User: What surface does this antibody Fv cover on its target, a DUF7668 domain-containing protein from Acinetobacter?

Target: MITDVPVVYDKETASQVPTVWRETLIRIVEAFKNNDLSAISRIEGVQNIELEHLQEIAENITDYGETLVSLPDETWKTSQALWMGFCWDVILDLFTEREGRSDLILSIRVFETDGVFDYSIQDIYVP

Starting Fv: VH: EVQLVQSGAEVKKPGSSVKVSCKASGYTFNKYEISWVRQAPGQGLEWMGEIKPKFGTTYYAQKFQGRVTITADESTSTAYMELSSLRSEDTAVYYCARSDKVISANLAYWGQGTLVTVSS VL: NFMLTQPHSVSESPGKTVTISCTRSSGDIRSTHIQWYQQRPGSAPTTVIYRNNERPSGVPDRFSGSIDSSSNSASLTISGLKTEDEADYYCQSFDPFFRQLVFGGGTKLTVL

Predicted complex (target, then binder):
């Protein structure tokens, strides 16, 4: 059972990732898991990103040396969002076959225009 | 192999600015972040900010926001840190440091340090 | 924003074991990795532990790192102390929400 997590506008306190963003975030992770970078452009609401940048992000995953898995529900317990005054910074914990919860995070910025959200992929890396 | 060589010591007056250079060699310059860290005499390490040279993306410590500018020149493989409105408490050794390939928060390689003295 | 708190100084005799603590003020210490740096007088810091407990090439295996989630702290442990280990030690982590590298205040290790 999925509990609804609202969008929060608090500059001082991180929140859980809002439920409304989760399907898009899952699709982004699936694209990287499957090494299907072209799929990124087909995800509704994801801002355009240079292929060279996507390839560098994918290289970070390869350099990490583990195999990503689909996001389990556990990620929503630890992943966080923070309102920055004009967007949200989202840190999403990624999972791998061997490790379960890995050291990798997906860094995303989320923007809102008239109640519609846009997603800007920043990086996948070990912070 | 990997080397970060910084510009020489500087003596500055309060209210002026300083620009320290950090020339990198032995690796692909634009693939790694460069951080700037300072250390006042007898004090601990204090992170000032970083740049990812490929995209020019910068992040600054809140304490230095508005006073520090970090830049990079890919053609010379050189990063720069400029600190404005200098005060006596800005007297410190300023280090540049390069991130690790796998762990971006790990500052794996450091420059030799640049002493900046701010005195009236 | 969080802080990392270290003791100001520790001391121990050659051949013995010392542990330097690093306590995180807020948020779970396991949410990011802890690095440890050694700094000898007049020199730049060097990494002795990264990713909580990994050693860079060339760092002796008598250096080890650990995490204690119950006290929200990290520890650097140096066994078989040598006089060459006398230095300042800094823990460090990363705050991904504010995009900041955070250093502990530093610990002076004296080997008596």
């Amino acid at each position: 059972m999925i509990t609804d997590v609202p969008v929060v506008y608090d500059k001082e306190t991180a929140s859980q990732v809002p439920t409304v963003w989760r399907e898009t975030l899952i699709r982004i992770v699936e694209a990287f898991k499957n090494n299907d970078l072209s799929a990124i452009s087909r995800i509704e609401g994801v801002q355009n990103i240079e292929l060279e940048h996507l390839q560098e992000i994918a290289e970070n995953i390869t350099d990490y040396g583990e195999t990503l898995v689909s996001l389990p529900d556990e990620t929503w317990k630890t992943s966080q969002a923070l309102w920055m005054g004009f967007c949200w910074d989202v840190i999403l914990d990624l999972f791998t076959e061997r490790e379960g919860r890995s050291d990798l995070i997906l860094s995303i910025r989320v923007f809102e225009t008239d109640g519609v959200f846009d997603y800007s992929i920043q990086d996948i890396y070990v912070p | 192999e990997v080397q970060l060589v910084q510009s020489g010591a500087e003596v500055k007056k309060p209210g002026s600015s300083v620009k320290v250079s950090c020339k990198a060699s032995g690796y692909t310059f634009n693939k790694y972040e460069i951080s700037w860290v300072r250390q006042a005499p007898g004090q601990g390490l204090e992170w000032m900010g970083e740049i990812k040279p490929k995209f020019g993306t910068t992040y600054y410590a809140q304490k230095f926001q508005g006073r520090v500018t970090i830049t990079a020149d890919e053609s010379t493989s050189t990063a720069y840190m400029e600190l404005s409105s200098l005060r006596s408490e800005d007297t410190a050794v300023y280090y540049c440091a390069r991130s690790d390939k796998v762990i971006s928060a790990n500052l794996a390689y450091w420059g030799q340090g640049t002493l900046v003295t701010v005195s009236s | 924003n969080f802080m990392l708190t270290q003791p100001h100084s520790v001391s121990e005799s050659p051949g013995k074991t010392v542990t330097i603590s690093c306590t995180r003020s807020s948020g779970d210490i396991r949410s990011t990795h802890i690095q440890w740096y050694q700094q000898r007088p007049g020199s730049a810091p060097t990494t002795v532990i990264y990713r909580n407990n990994e050693r860079p090439s060339g760092v002796p295996d008598r250096f080890s790192g650990s995490i204690d989630s119950s006290s929200n702290s990290a520890s650097l442990t140096i066994s078989g102390l040598k006089t060459e280990d006398e230095a300042d030690y800094y823990c460090q982590s990363f705050d991904p929400f504010f995009r900041q590298l955070v250093f502990g205040g530093g610990t002076k290790l004296t080997v008596l």

Reply: It covers an acidic helical stretch, neighbouring strands with both hydrophobic and charged side chains, and the tail of the target chain. All binding effects described here come from structure prediction, as do the structures, and none from a laboratory test. Numbering runs sequentially along each chain, and antibody residues are marked heavy or light.

User: What does the first trial, heavy K52Y in CDR-H2, do?

Reply: Computed binding goes down relative to the start. The lysine forms a salt bridge with target Asp123, whereas the tyrosine variant cannot be placed reliably. Losing a positive charge beside an acidic surface is a plausible cause. The start remains the running best.

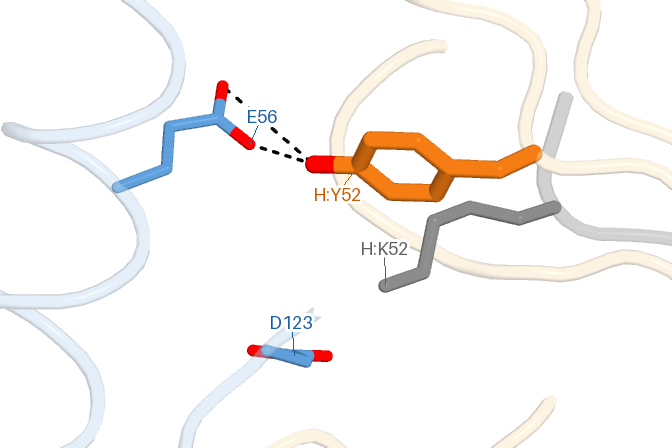
Heavy K52Y, with the old side chain in gray, the new one in orange, and target Glu56 and Asp123 in blue. Only one of the repeated predictions is pictured each time, with dashes for its possible hydrogen bonds; some don't hold up in repeat predictions, and the text doesn't count them.

User: And light R51Y, in CDR-L2?

Reply: It is predicted to be tolerated, with no clear change. Arginine makes a salt bridge with target Asp103. Tyrosine hydrogen bonds to that aspartate and rests against it and target Val126, while heavy Lys101 gains a hydrogen bond to target Asn60. These contacts may offset the lost charge pair. The arginine stays.

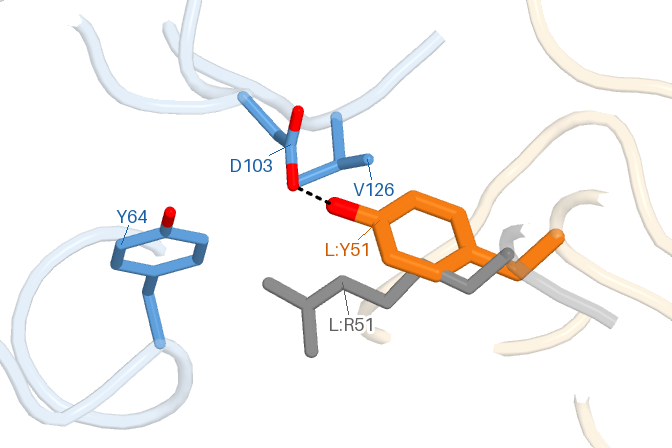
Light R51Y beside target Tyr64, Asp103 and Val126.

User: How does light H33N in CDR-L1 fare?

Reply: This variant is a better predicted binder and becomes the running best. Histidine lies against target Asp103, while asparagine only grazes target Asp103, Val126 and Pro127. A smaller polar side chain may fit more comfortably, but such faint contacts do not explain the gain.

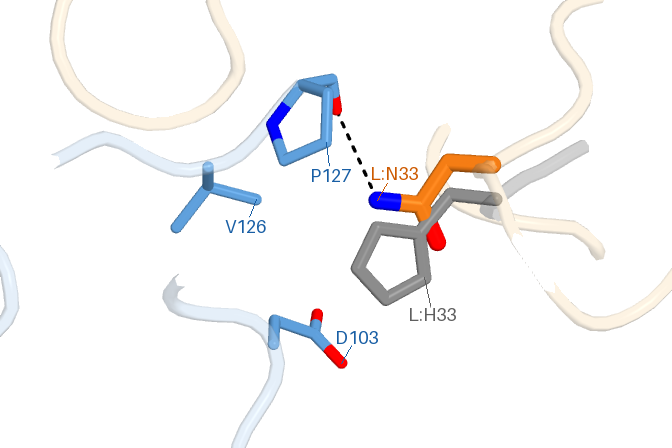
Light H33N with target Asp103, Val126 and Pro127.

User: What about light R51S?

Reply: It is predicted to diminish binding sharply, and is dropped. Arginine's salt bridge to target Asp103 is removed, and no dependable arrangement of the complex emerges. Serine is probably too short to reach the aspartate as arginine and tyrosine do.

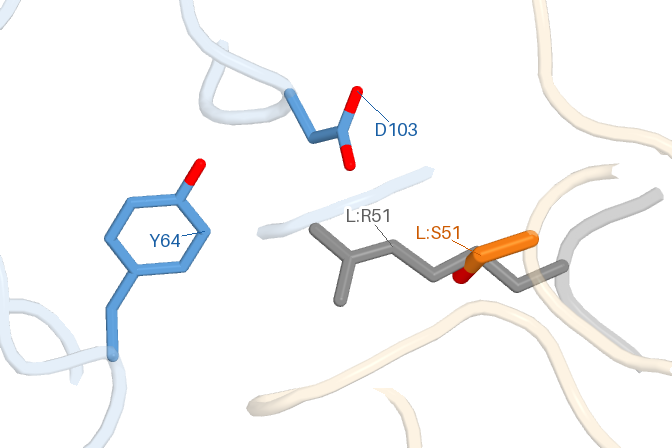
Light R51S near target Tyr64 and Asp103.

User: What happens with light P96F in CDR-L3?

Reply: Computed binding is about level. Proline touches target Ile91, and phenylalanine extends that contact to target Ile105 and Ser107. However, heavy Phe55 loses its contact with target His53, so the changes may cancel. The running best keeps proline.

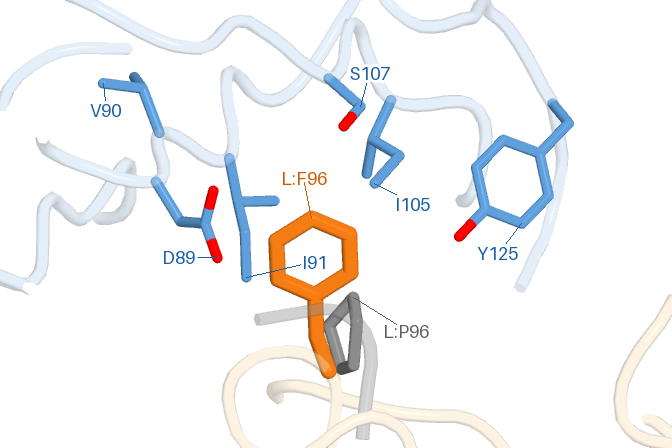
Light P96F among target Asp89, Val90, Ile91, Ile105, Ser107 and Tyr125.

User: And the replacement heavy K101F, in CDR-H3?

Reply: That is predicted to be severely damaging, so lysine stays. It lies against Asp63 on the target's acidic helix and forms a salt bridge with it. With phenylalanine, the binding geometry is uncertain. A bulky nonpolar ring likely suits these carboxylates poorly, offering neither charge nor hydrogen bonds.

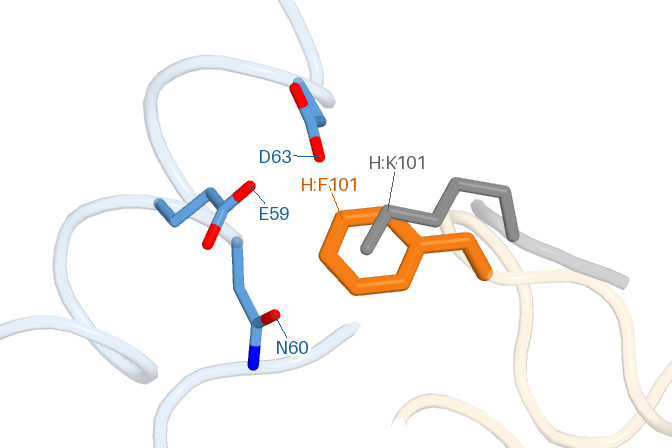
Heavy K101F beside target Glu59, Asn60 and Asp63.

User: How does light R51E compare with the running best?

Reply: It is far inferior by the score and is set aside. Arginine pairs with target Asp103, whereas glutamate would bring a negative charge toward it. Repulsion is a reasonable inference, though there is no trustworthy model of this complex to show it.

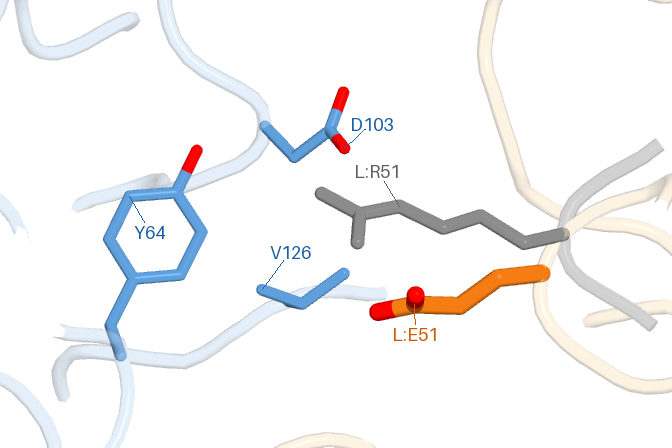
Light R51E with target Tyr64, Asp103 and Val126.

User: What comes of heavy S104K in CDR-H3?

Reply: Computed binding goes up greatly, and the replacement joins light H33N in the running best. Like serine, lysine sits against target Tyr125 and shares a backbone hydrogen bond with target Val126, but it also reaches target Asp123 to form a salt bridge. Heavy Lys101 gains a hydrogen bond to target Asn60 while losing its packing against target Asp63, and heavy Val102 also meets that asparagine. Heavy Glu33 comes close to target Asp123, a like-charge pairing that the new lysine may soften. Reach, charge and loop adjustment could all contribute.

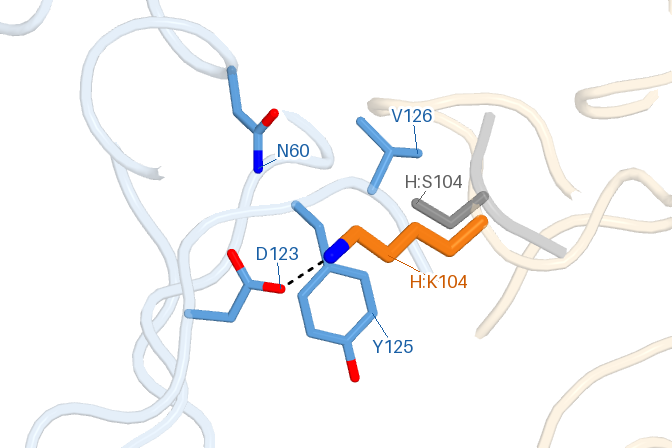
Heavy S104K among target Asn60, Asp123, Tyr125 and Val126.

User: What does the trial of heavy Y59A in CDR-H2 show?

Reply: Predicted binding is essentially unchanged. Neither tyrosine nor alanine keeps a consistent contact with the target, which probably explains why removing the ring matters little. The replacement is not carried forward.

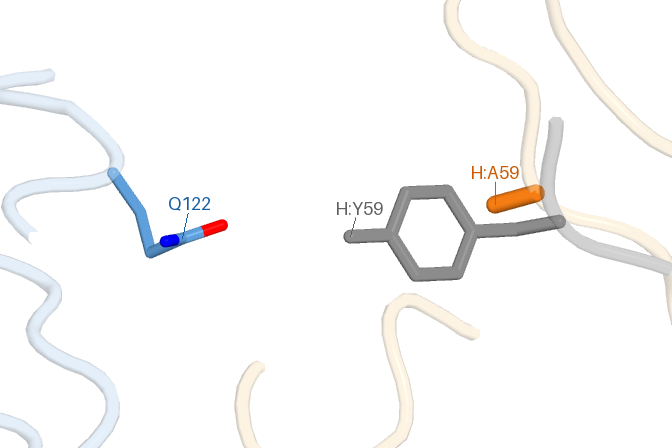
Heavy Y59A shown with target Gln122.

User: And heavy K104H?

Reply: It is about equal by the score, so lysine stays. Histidine keeps the contact with target Tyr125 and the backbone bond to target Val126, and adds target Pro127. The salt bridge to target Asp123 disappears, but so does the close approach of heavy Glu33 to that acid. Heavy Lys101 trades its polar links to target Glu59 and Asn60 for packing against Asp63, and light Arg99 gains a hydrogen bond to target Tyr125. The salt bridge therefore seems replaceable, and what both residues offer over serine may be greater reach.

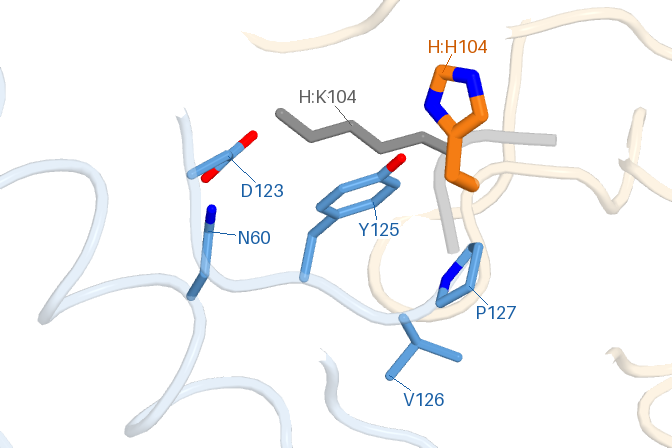
Heavy K104H with target Asn60, Asp123, Tyr125, Val126 and Pro127.

User: How about heavy V102Y, in the same loop?

Reply: The variant is a poorer predicted binder and is not kept. Valine nestles among target Asn60, Asp63, Tyr64 and Val126, with a backbone hydrogen bond to the last. Tyrosine retains only the contact with target Tyr64. Heavy Lys101 again exchanges its links to target Glu59 and Asn60 for packing against Asp63, and light Asn33 loses a hydrogen bond it now makes to target Asp103. The ring appears too large for the space between helix and tail.

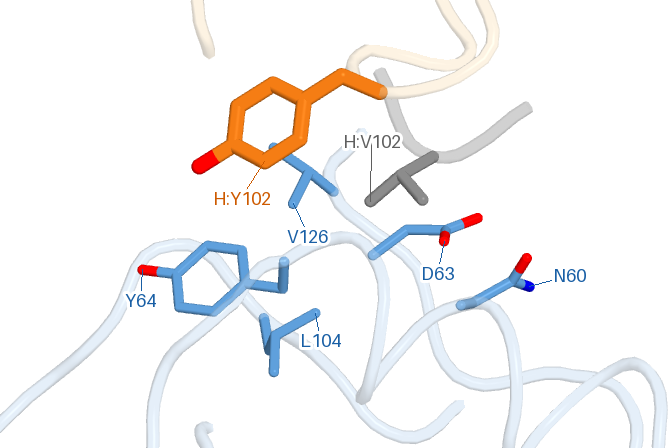
Heavy V102Y among target Asn60, Asp63, Tyr64, Leu104 and Val126.

User: What is the effect of light F94V in CDR-L3?

Reply: It is predicted to boost binding and enters the running best. Phenylalanine touches target Tyr125 and Pro127, and valine only the proline. Yet light Thr32 now meets target Pro127, light Asn33 forms a backbone hydrogen bond with it, and heavy Phe55 settles against target Glu56. Removing the ring may let CDR-L1 close in on the target's tail.

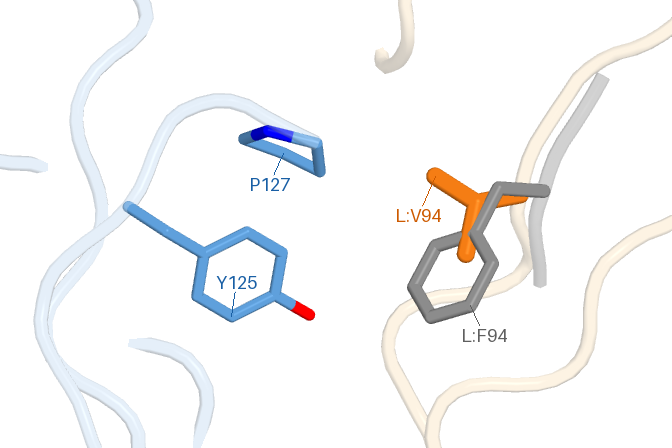
Light F94V beside target Tyr125 and Pro127.

User: And light V94L?

Reply: Computed binding holds roughly steady, and valine stays. Leucine keeps the contact with target Pro127 and adds target Tyr125, while light Asn33 loses its hydrogen bond to target Asp103. Since leucine and phenylalanine touch the same residues, the ring's drawback is more likely its bulk or shape.

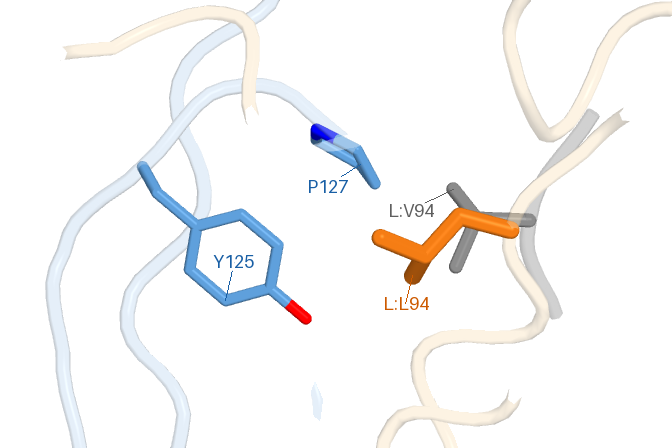
Light V94L with target Tyr125 and Pro127.

User: What does heavy K54I in CDR-H2 do?

Reply: It is predicted to be tolerated, without clear gain, and is not adopted. Lysine lies along target Glu52 and Glu56 and forms a salt bridge with the former, while isoleucine merely touches target Glu52. This charge pair apparently contributes little.

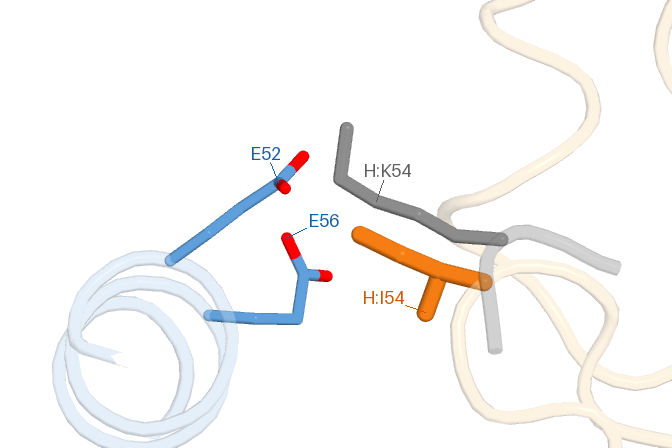
Heavy K54I near target Glu52 and Glu56.

User: Which design is best overall, and what does this target want from a binder?

Reply: The best carries light H33N + heavy S104K + light F94V, and is a far better predicted binder than the start, with a confidently modelled interface.

Its sequence: VH: EVQLVQSGAEVKKPGSSVKVSCKASGYTFNKYEISWVRQAPGQGLEWMGEIKPKFGTTYYAQKFQGRVTITADESTSTAYMELSSLRSEDTAVYYCARSDKVIKANLAYWGQGTLVTVSS VL: NFMLTQPHSVSESPGKTVTISCTRSSGDIRSTNIQWYQQRPGSAPTTVIYRNNERPSGVPDRFSGSIDSSSNSASLTISGLKTEDEADYYCQSVDPFFRQLVFGGGTKLTVL

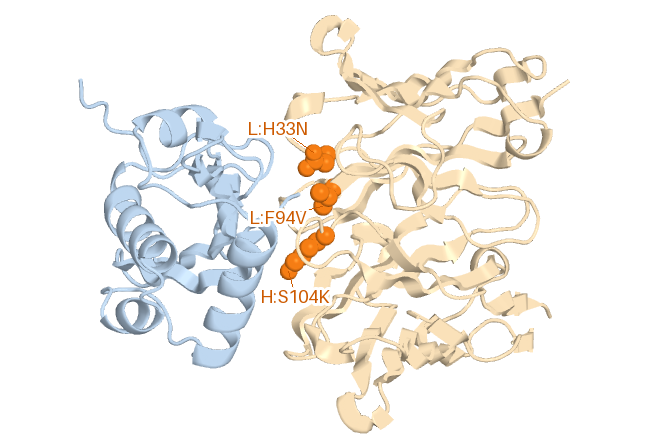
The whole final complex, with the target in pale blue, the binder in pale orange, and side chains that differ from the start as orange spheres.

The predictions favor a close fit around target Tyr125, Val126 and Pro127, with backbone hydrogen bonds from heavy positions 102 and 104 and light position 33. That fit goes with compact valine at heavy 102, lysine or histidine at heavy 104, asparagine at light 33, and valine or leucine at light 94.

Around this core, they favor lysines at heavy 52 and 101, which in the final model meet target Glu56 and Asn60 respectively, and a long hydrogen bond donor, arginine or tyrosine, at light 51 facing target Asp103. Light Phe97 and Phe98 cover the target's strands and loop near Leu82, Met84 and Ile91, though no trial tests them.

The predictions argue against aromatic replacements at heavy 52, 101 and 102, phenylalanine at light 94, and a short or acidic side chain at light 51.